# Recognition of MecI by an antibody Fv

The target is the methicillin resistance regulatory protein MecI from the Bacteroidota/Chlorobiota group, possibly a single domain of it. The binding site combines an acidic helix near the N-terminus, a proline-rich loop and the helix that follows that loop.

Target sequence: MKLTDAEEQLMEMIWDRDRVFMKDLIESYPDPKPATTTIATLLKRMQNKGFVGYELMGNSRQYFPLVKKSAYFSKQVKGLINNFFGSSAMQFASFFTKETDLSAKELEELKK

Starting Fv: VH: EVTLKESGPALVKPTQTLTLTCTFSGFSLSTSFIGVGWIRQPPGKALEWLANISDTFPNRYNPSLKNRLTISKDTSKNQVVLTMTNMDPVDTATYYCARVQLFYGMVWGQGTMVTVSS VL: DIQMTQSPSSLSASVGDRVTITCLASEDINNWLAWYQQKPGKAPKLLIYAADKLESGVPSRFSGSGSGTDYTLTISSLQPEDFATYYCQQSLDLPITFGGGTKVEIK

Predicted starting complex, target first:
Amino acid sequence: MKLTDAEEQLMEMIWDRDRVFMKDLIESYPDPKPATTTIATLLKRMQNKGFVGYELMGNSRQYFPLVKKSAYFSKQVKGLINNFFGSSAMQFASFFTKETDLSAKELEELKK
Amino acid sequence: EVTLKESGPALVKPTQTLTLTCTFSGFSLSTSFIGVGWIRQPPGKALEWLANISDTFPNRYNPSLKNRLTISKDTSKNQVVLTMTNMDPVDTATYYCARVQLFYGMVWGQGTMVTVSS
Amino acid sequence: DIQMTQSPSSLSASVGDRVTITCLASEDINNWLAWYQQKPGKAPKLLIYAADKLESGVPSRFSGSGSGTDYTLTISSLQPEDFATYYCQQSLDLPITFGGGTKVEIK
């Protein structure tokens, strides 16, 4: 299941905060802020796709990710490998390392 | 003040690779919600989105162009580069770069006309 | 892909007329819609974002409305500088897609 670009933008805010209320999500946007209903519609779509859950905290929903950021982007990269590199992770890694100029520290983080 | 300016060749022969550079100022790709995109417009025709690049998410490409596109950035120079392979006369268009903020729309460069002919 | 169907493709109007341009999305785009004005030989200029929010410096005679799949740009009293081509654009999902344009000509 894939998020739209608008949904990914919102999902990044949720991944960054881990647990977050609607008000805080809206406040993360530049001025003028989106309407509550606009963000609520995105959250419902993301919830239906299995990316976001919530817990009632009094009268407010506290949202949290159901899918880790690393897991989401790993699936996207695996799709690229399958479609463009014949499922060869080594061919992709060679291309990716060459094109992205990663540091030794960044490469160590990717191994985790 | 946000400005963007496209540069590259005005004339390209069929089968050649087009390389366009967008030089921008007044914003940074490190700012949340900000990307740079490329859009083209054939003479007298509608606008067609080509690609987006940002610091946060993977590069995105119009799937109708079948991997002819590569977008990259050089943040030290405030530049974004678009490469389009195997040019054909139907690719004749004005090419624009733009600052992209999805919900908040686009701020466009002036455009550069690229003619593909022998 | 989200198809954007814009109508009419062209219209003729007089200064002072009320002009309405429509844009239909093939699916609900949740107000992730912008309107642009383009004059000959110039780049598009943002008029309206988020379906109904007026960009800074744009005259108040321009307004946007609509929701879901149906969106409208209105020019309440057409001025000589408003003769241009207008485009709608959705940014909910990729590929980003534009309407076919509406050319507004002087009658």
């Amino acid at each position: 299941m894939k998020l739209t670009d608008a949904e990914e933008q919102l999902m990044e805010m949720i991944w960054d905060r881990d647990r977050v209320f609607m008000k805080d999500l809206i406040e993360s946007y530049p001025d003028p802020k989106p309407a509550t209903t606009t963000i609520a519609t995105l959250l419902k779509r993301m919830q239906n796709k299995g990316f976001v859950g919530y817990e009632l905290m009094g009268n407010s929903r506290q949202y949290f990710p159901l899918v880790k950021k690393s897991a989401y982007f790993s699936k996207q990269v695996k799709g690229l490998i399958n479609n463009f590199f014949g499922s060869s992770a080594m061919q992709f890694a060679s291309f990716f390392t060459k094109e992205t100029d990663l540091s030794a520290k960044e490469l160590e983080e990717l191994k985790k | 003040e946000v400005t963007l300016k496209e540069s590259g060749p005005a004339l390209v022969k069929p089968t050649q690779t087009l390389t366009l550079t967008c030089t921008f100022s007044g914003f940074s790709l490190s700012t949340s919600f900000i990307g740079v995109g490329w859009i083209r417009q054939p003479p007298g025709k509608a606008l067609e989105w080509l690609a987006n690049i940002s610091d946060t998410f993977p590069n995105r490409y119009n799937p109708s162009l079948k991997n002819r596109l590569t977008i990259s950035k050089d943040t030290s120079k405030n530049q974004v580069v678009l490469t389009m392979t195997n040019m054909d006369p139907v690719d004749t268009a004005t090419y624009y770069c733009a600052r992209v903020q999805l919900f908040y729309g686009m701020v466009w460069g002036q455009g550069t006309m690229v003619t593909v002919s022998s | 892909d989200i198809q954007m169907t814009q109508s009419p493709s062209s219209l003729s109007a007089s200064v002072g007329d009320r002009v309405t341009i429509t844009c239909l999305a093939s699916e609900d785009i949740n107000n992730w819609l912008a309107w642009y004005q383009q004059k000959p030989g110039k780049a598009p200029k943002l008029l309206i974002y988020a379906a109904d929010k007026l960009e800074s410096g744009v005259p108040s005679r321009f307004s946007g409305s609509g929701s879901g799949t149906d969106y409208t740009l209105t020019i309440s009293s057409l001025q000589p500088e408003d003769f241009a081509t207008y485009y709608c654009q959705q940014s909910l999902d990729l590929p980003i897609t534009f309407g076919g344009g509406t050319k507004v000509e002087i009658k």

Every structure and outcome here is a prediction, and none rests on a binding measurement. Antibody residues carry the prefix HC (heavy chain) or LC (light chain) and are numbered sequentially along each chain. Residues without a prefix belong to the target. Each variant is compared with the current lead, which at first is the starting Fv.

## Aromatic side chains near T38

LC W32F, in CDR-L1, is predicted to improve binding and becomes the current lead. The tryptophan lies against A6 and L42, and phenylalanine keeps both contacts while also reaching T38. The smaller ring probably fits more easily where the two helices meet.

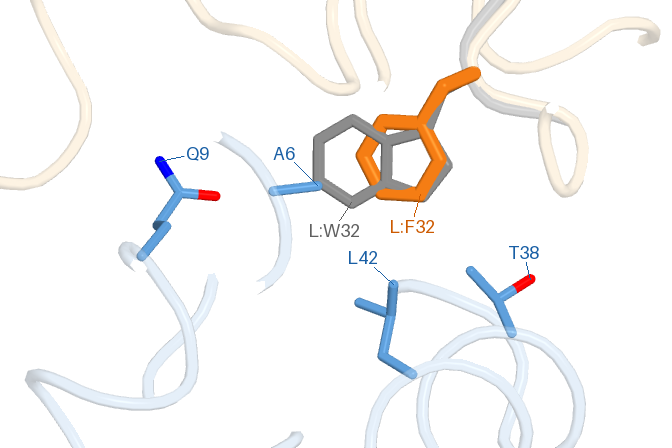
LC W32F is shown with the old side chain in gray, the new one in orange and target residues A6, Q9, T38 and L42 in blue. Dashes in these pictures mark polar contacts in a single prediction; the discussion ignores those that don't recur across predictions.

With LC F32R at the same position, predicted binding is far weaker. The variant cannot be placed reliably on the target, so its contacts are unknown. A charged side chain is plausibly a poor substitute for a ring against nonpolar A6 and L42, and the phenylalanine stays.

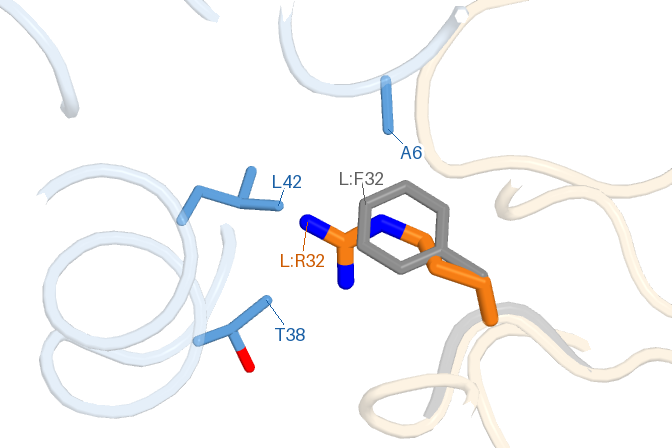
LC F32R is laid onto the earlier design's pose, beside A6, T38 and L42.

HC F103Q, in CDR-H3, is predicted to impair binding and is set aside. The phenylalanine rests on P34 and T38, whereas glutamine leaves them and touches Y29. The likely cost is the loss of nonpolar cover where the loop meets the helix.

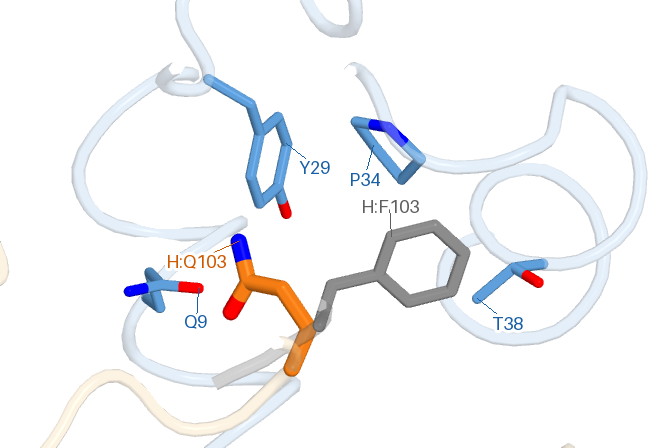
HC F103Q appears with Q9, Y29, P34 and T38.

## The light chain along T4 and R45

Predicted binding is weaker with LC D93S, in CDR-L3, so the aspartate is kept. Either side chain contacts T4. Elsewhere, LC D28 gains a backbone hydrogen bond to R45 and HC F103 loses touch with T38. The contacts at the mutated position do not explain the result.

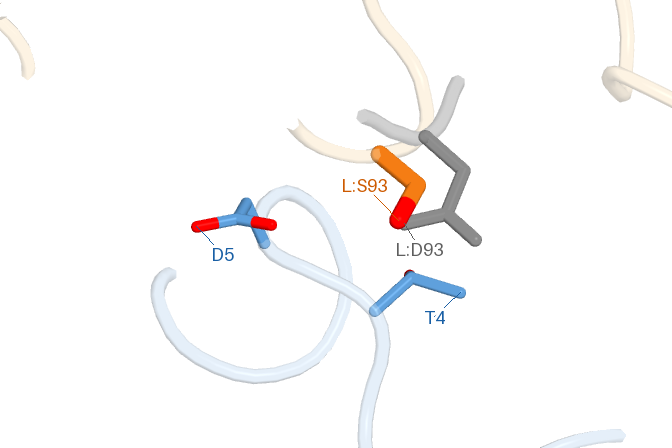
LC D93S is drawn next to T4 and D5.

The CDR-L1 mutation LC D28W weakens predicted binding and is not retained. Aspartate forms a salt bridge with R45, while tryptophan lies along T41 and R45 without balancing the arginine's charge. The added surface apparently does not make up for the lost ion pair. The variant also brings LC D93 close to the like charge of D5.

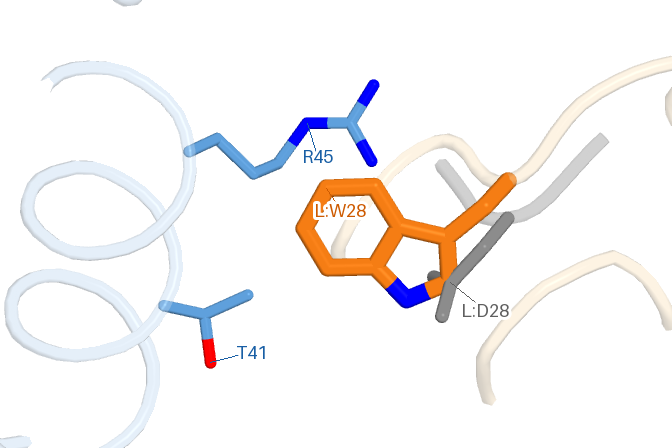
LC D28W is shown with T41 and R45.

LC L92G, in CDR-L3, is predicted to impair binding, leaving the current lead unchanged. The leucine's main chain hydrogen-bonds to T4 and to the backbone of D5 and A6, but glycine only grazes T4. Glycine has the same backbone bonding groups, so its flexibility may be what lets the pairing slip. Heavy-chain contacts shift too: HC Q101 reaches P30 and D31, and HC Y104 loses its bond to P30.

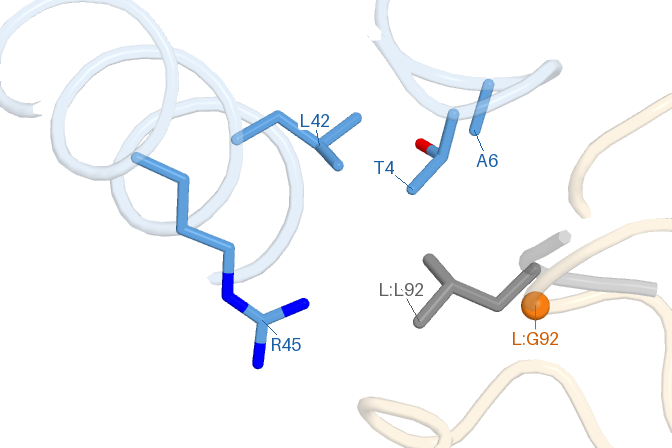
LC L92G appears alongside T4, A6, L42 and R45.

## The heavy chain at the proline-rich loop and acidic helix

HC Y104L, in CDR-H3, leaves predicted binding about the same, and the current lead keeps its tyrosine. That residue lies against P30 and P32 and hydrogen-bonds to their backbone, whereas leucine retains only the nonpolar contact with P32. Either those bonds contribute little, or new contacts from HC L102 to A6 and Q9 offset their loss.

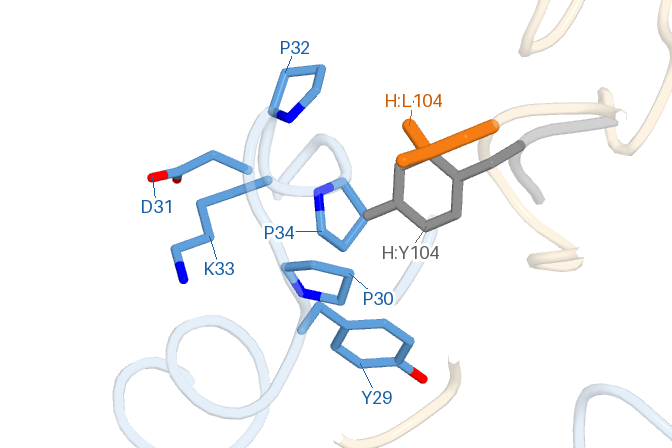
HC Y104L is shown against the target loop from Y29 to P34.

In CDR-H2, HC R60S is predicted to impair binding severely and is dropped. The arginine forms salt bridges with D5 and E8, and the serine variant yields no trustworthy model of the complex. Serine is short and neutral, which suggests that the interface depends on a positive charge reaching this acidic face.

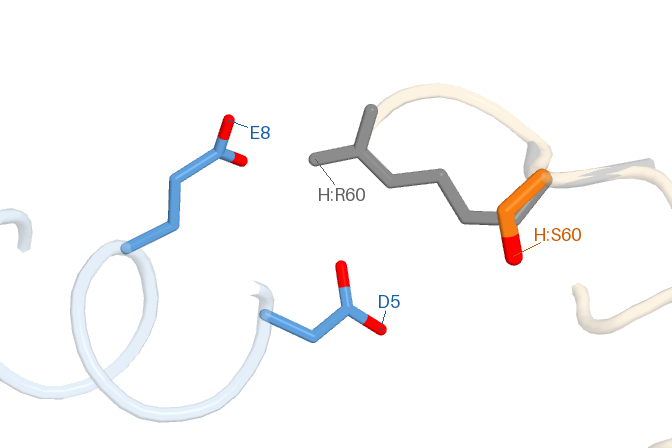
HC R60S is superimposed on the earlier design's pose, near D5 and E8.

Back in CDR-H3, HC Y104W gives weaker predicted binding and is not carried forward. Tryptophan spreads over Y29, P32, K33 and P34 and keeps the bond to the P32 backbone, but gives up P30. Leucine also gives up P30 without penalty, so that loss alone is an unlikely cause. The bulkier ring may instead displace its own loop, since HC L102 loses contact with D5.

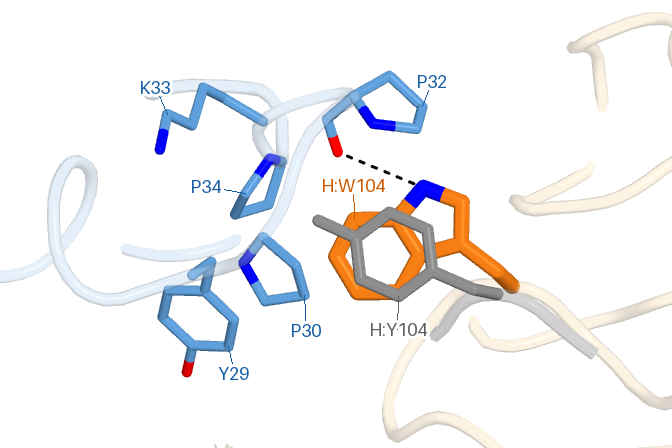
HC Y104W is drawn with Y29, P30, P32, K33 and P34.

## CDR-L3 and CDR-H3, from D5 to P32

With LC I96H, in CDR-L3, predicted binding is far stronger, and this variant becomes the current lead. Isoleucine makes no consistent contact with the target, whereas histidine hydrogen-bonds to D5. Giving another polar partner to an aspartate already paired with HC R60 probably accounts for much of the gain. LC D28 also acquires a backbone bond to R45, while LC L92 loses its bond to T4.

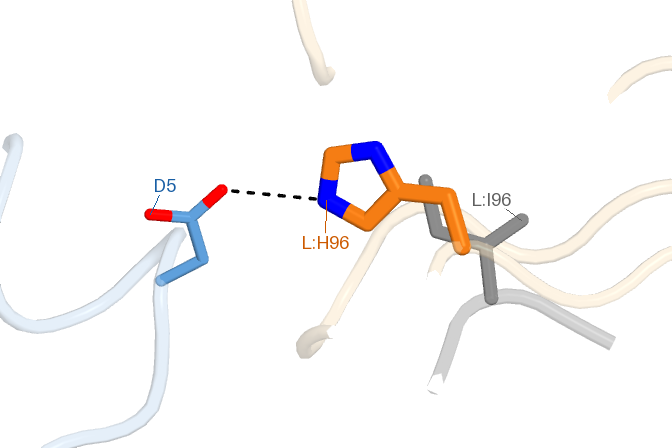
LC I96H is shown beside D5.

HC L102P, in CDR-H3, is predicted to impair binding, so the leucine remains. Leucine touches D5, and proline extends that contact to A6 and Q9. However, despite some gains elsewhere, HC F33 loses Y29 and P30, and HC F103 loses T38. Proline restricts the backbone and may shift the heavy chain enough to disturb these aromatic contacts.

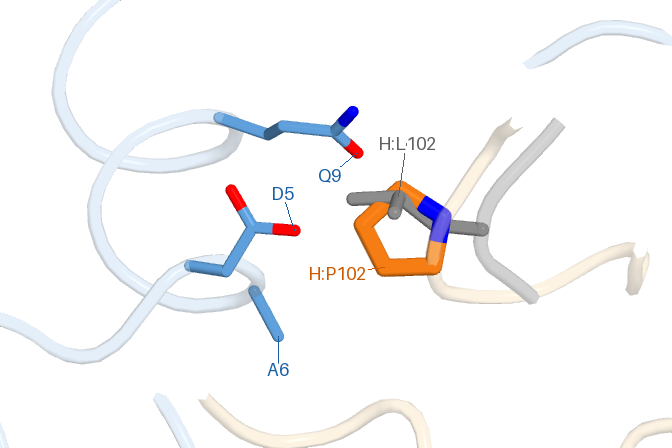
HC L102P appears with D5, A6 and Q9.

HC Y104L, now made in the lead carrying LC H96, again has little effect on predicted binding and is not adopted. Leucine keeps the P32 contact but loses P30 and the hydrogen bonds to the loop. Meanwhile HC I34 reaches P30 and HC L102 reaches A6, so neighbouring residues may be compensating.

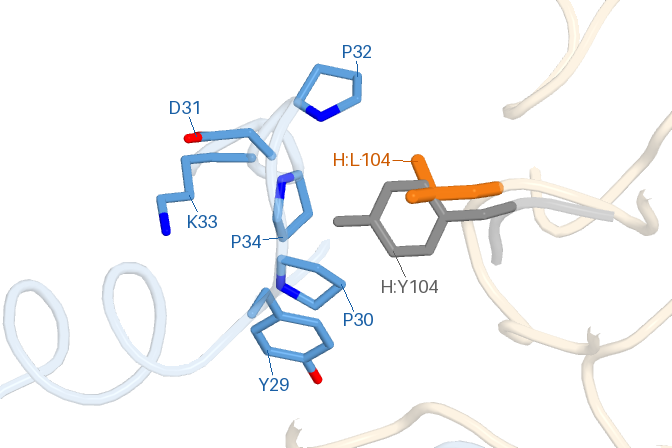
HC Y104L is drawn beside target residues Y29 through P34.

## CDR-L3 and CDR-H2 around the acidic helix

LC L94S, in CDR-L3, is predicted to improve binding and joins the current lead. Leucine merely rests against D5, while serine hydrogen-bonds to it through both side chain and backbone. A small hydroxyl-bearing residue seems to suit this charged neighbour better than a hydrocarbon does.

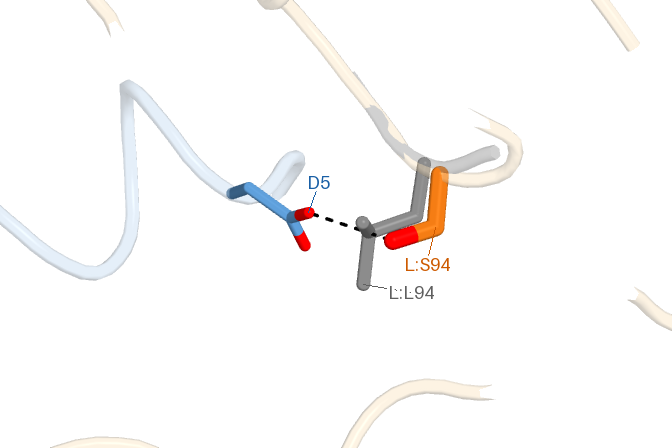
LC L94S is shown near D5, with the old binder laid onto the new pose.

Predicted binding is essentially unchanged by HC N59E, in CDR-H2, and the asparagine is kept. Neither residue makes a lasting contact with the target, which probably explains why an added charge is tolerated right next to HC R60.

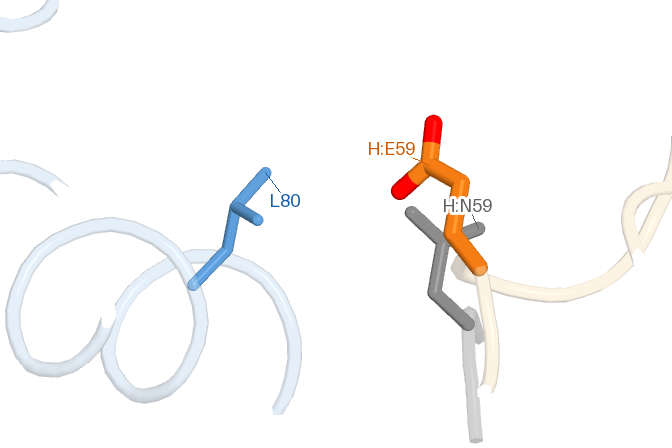
HC N59E is drawn with L80.

LC L92I, in CDR-L3, makes no appreciable difference to predicted binding, and the lead stays as it is. Isoleucine preserves the main-chain hydrogen bonds with D5 and A6. Taken with the glycine variant, this suggests that backbone shape matters more here than the exact branching of the side chain.

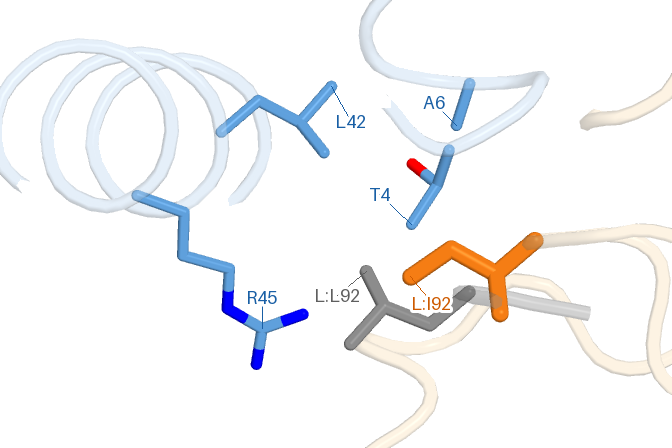
LC L92I appears with T4, A6, L42 and R45.

## The whole interface

The best design of the series carries LC W32F, LC L94S and LC I96H, and its predicted binding is far stronger than that of the starting Fv.

Final Fv: VH: EVTLKESGPALVKPTQTLTLTCTFSGFSLSTSFIGVGWIRQPPGKALEWLANISDTFPNRYNPSLKNRLTISKDTSKNQVVLTMTNMDPVDTATYYCARVQLFYGMVWGQGTMVTVSS VL: DIQMTQSPSSLSASVGDRVTITCLASEDINNFLAWYQQKPGKAPKLLIYAADKLESGVPSRFSGSGSGTDYTLTISSLQPEDFATYYCQQSLDSPHTFGGGTKVEIK

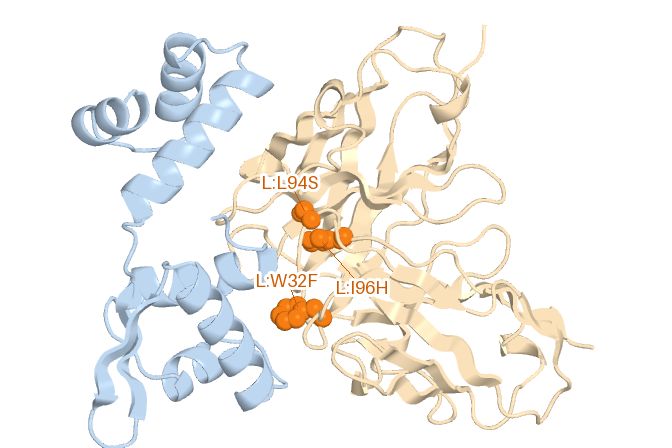
The final complex is shown with the target in pale blue, the Fv in pale orange and the side chains that differ from the start as orange spheres.

The predictions favor a binder that meets the acidic helix with positive charge and hydrogen bonds. HC R60 pairs with D5 and E8, while histidine at LC 96 and serine at LC 94 serve D5 better than the aliphatic residues they replace. Leucine or isoleucine at LC 92 supports backbone pairing with D5 and A6.

Beyond that polar centre, the models prefer phenylalanine at LC 32 against A6 and L42, phenylalanine at HC 103 against P34 and T38, and aspartate at LC 28 opposite R45. HC 104 accepts tyrosine or leucine, and HC 59 accepts asparagine or glutamate.

The changes most strongly disfavored are serine in place of HC R60 and arginine at LC 32. The predictions also argue against glycine at LC 92, serine at LC 93, proline at HC 102, glutamine at HC 103, and tryptophan at LC 28 or HC 104, even where the new residue touches more of the target.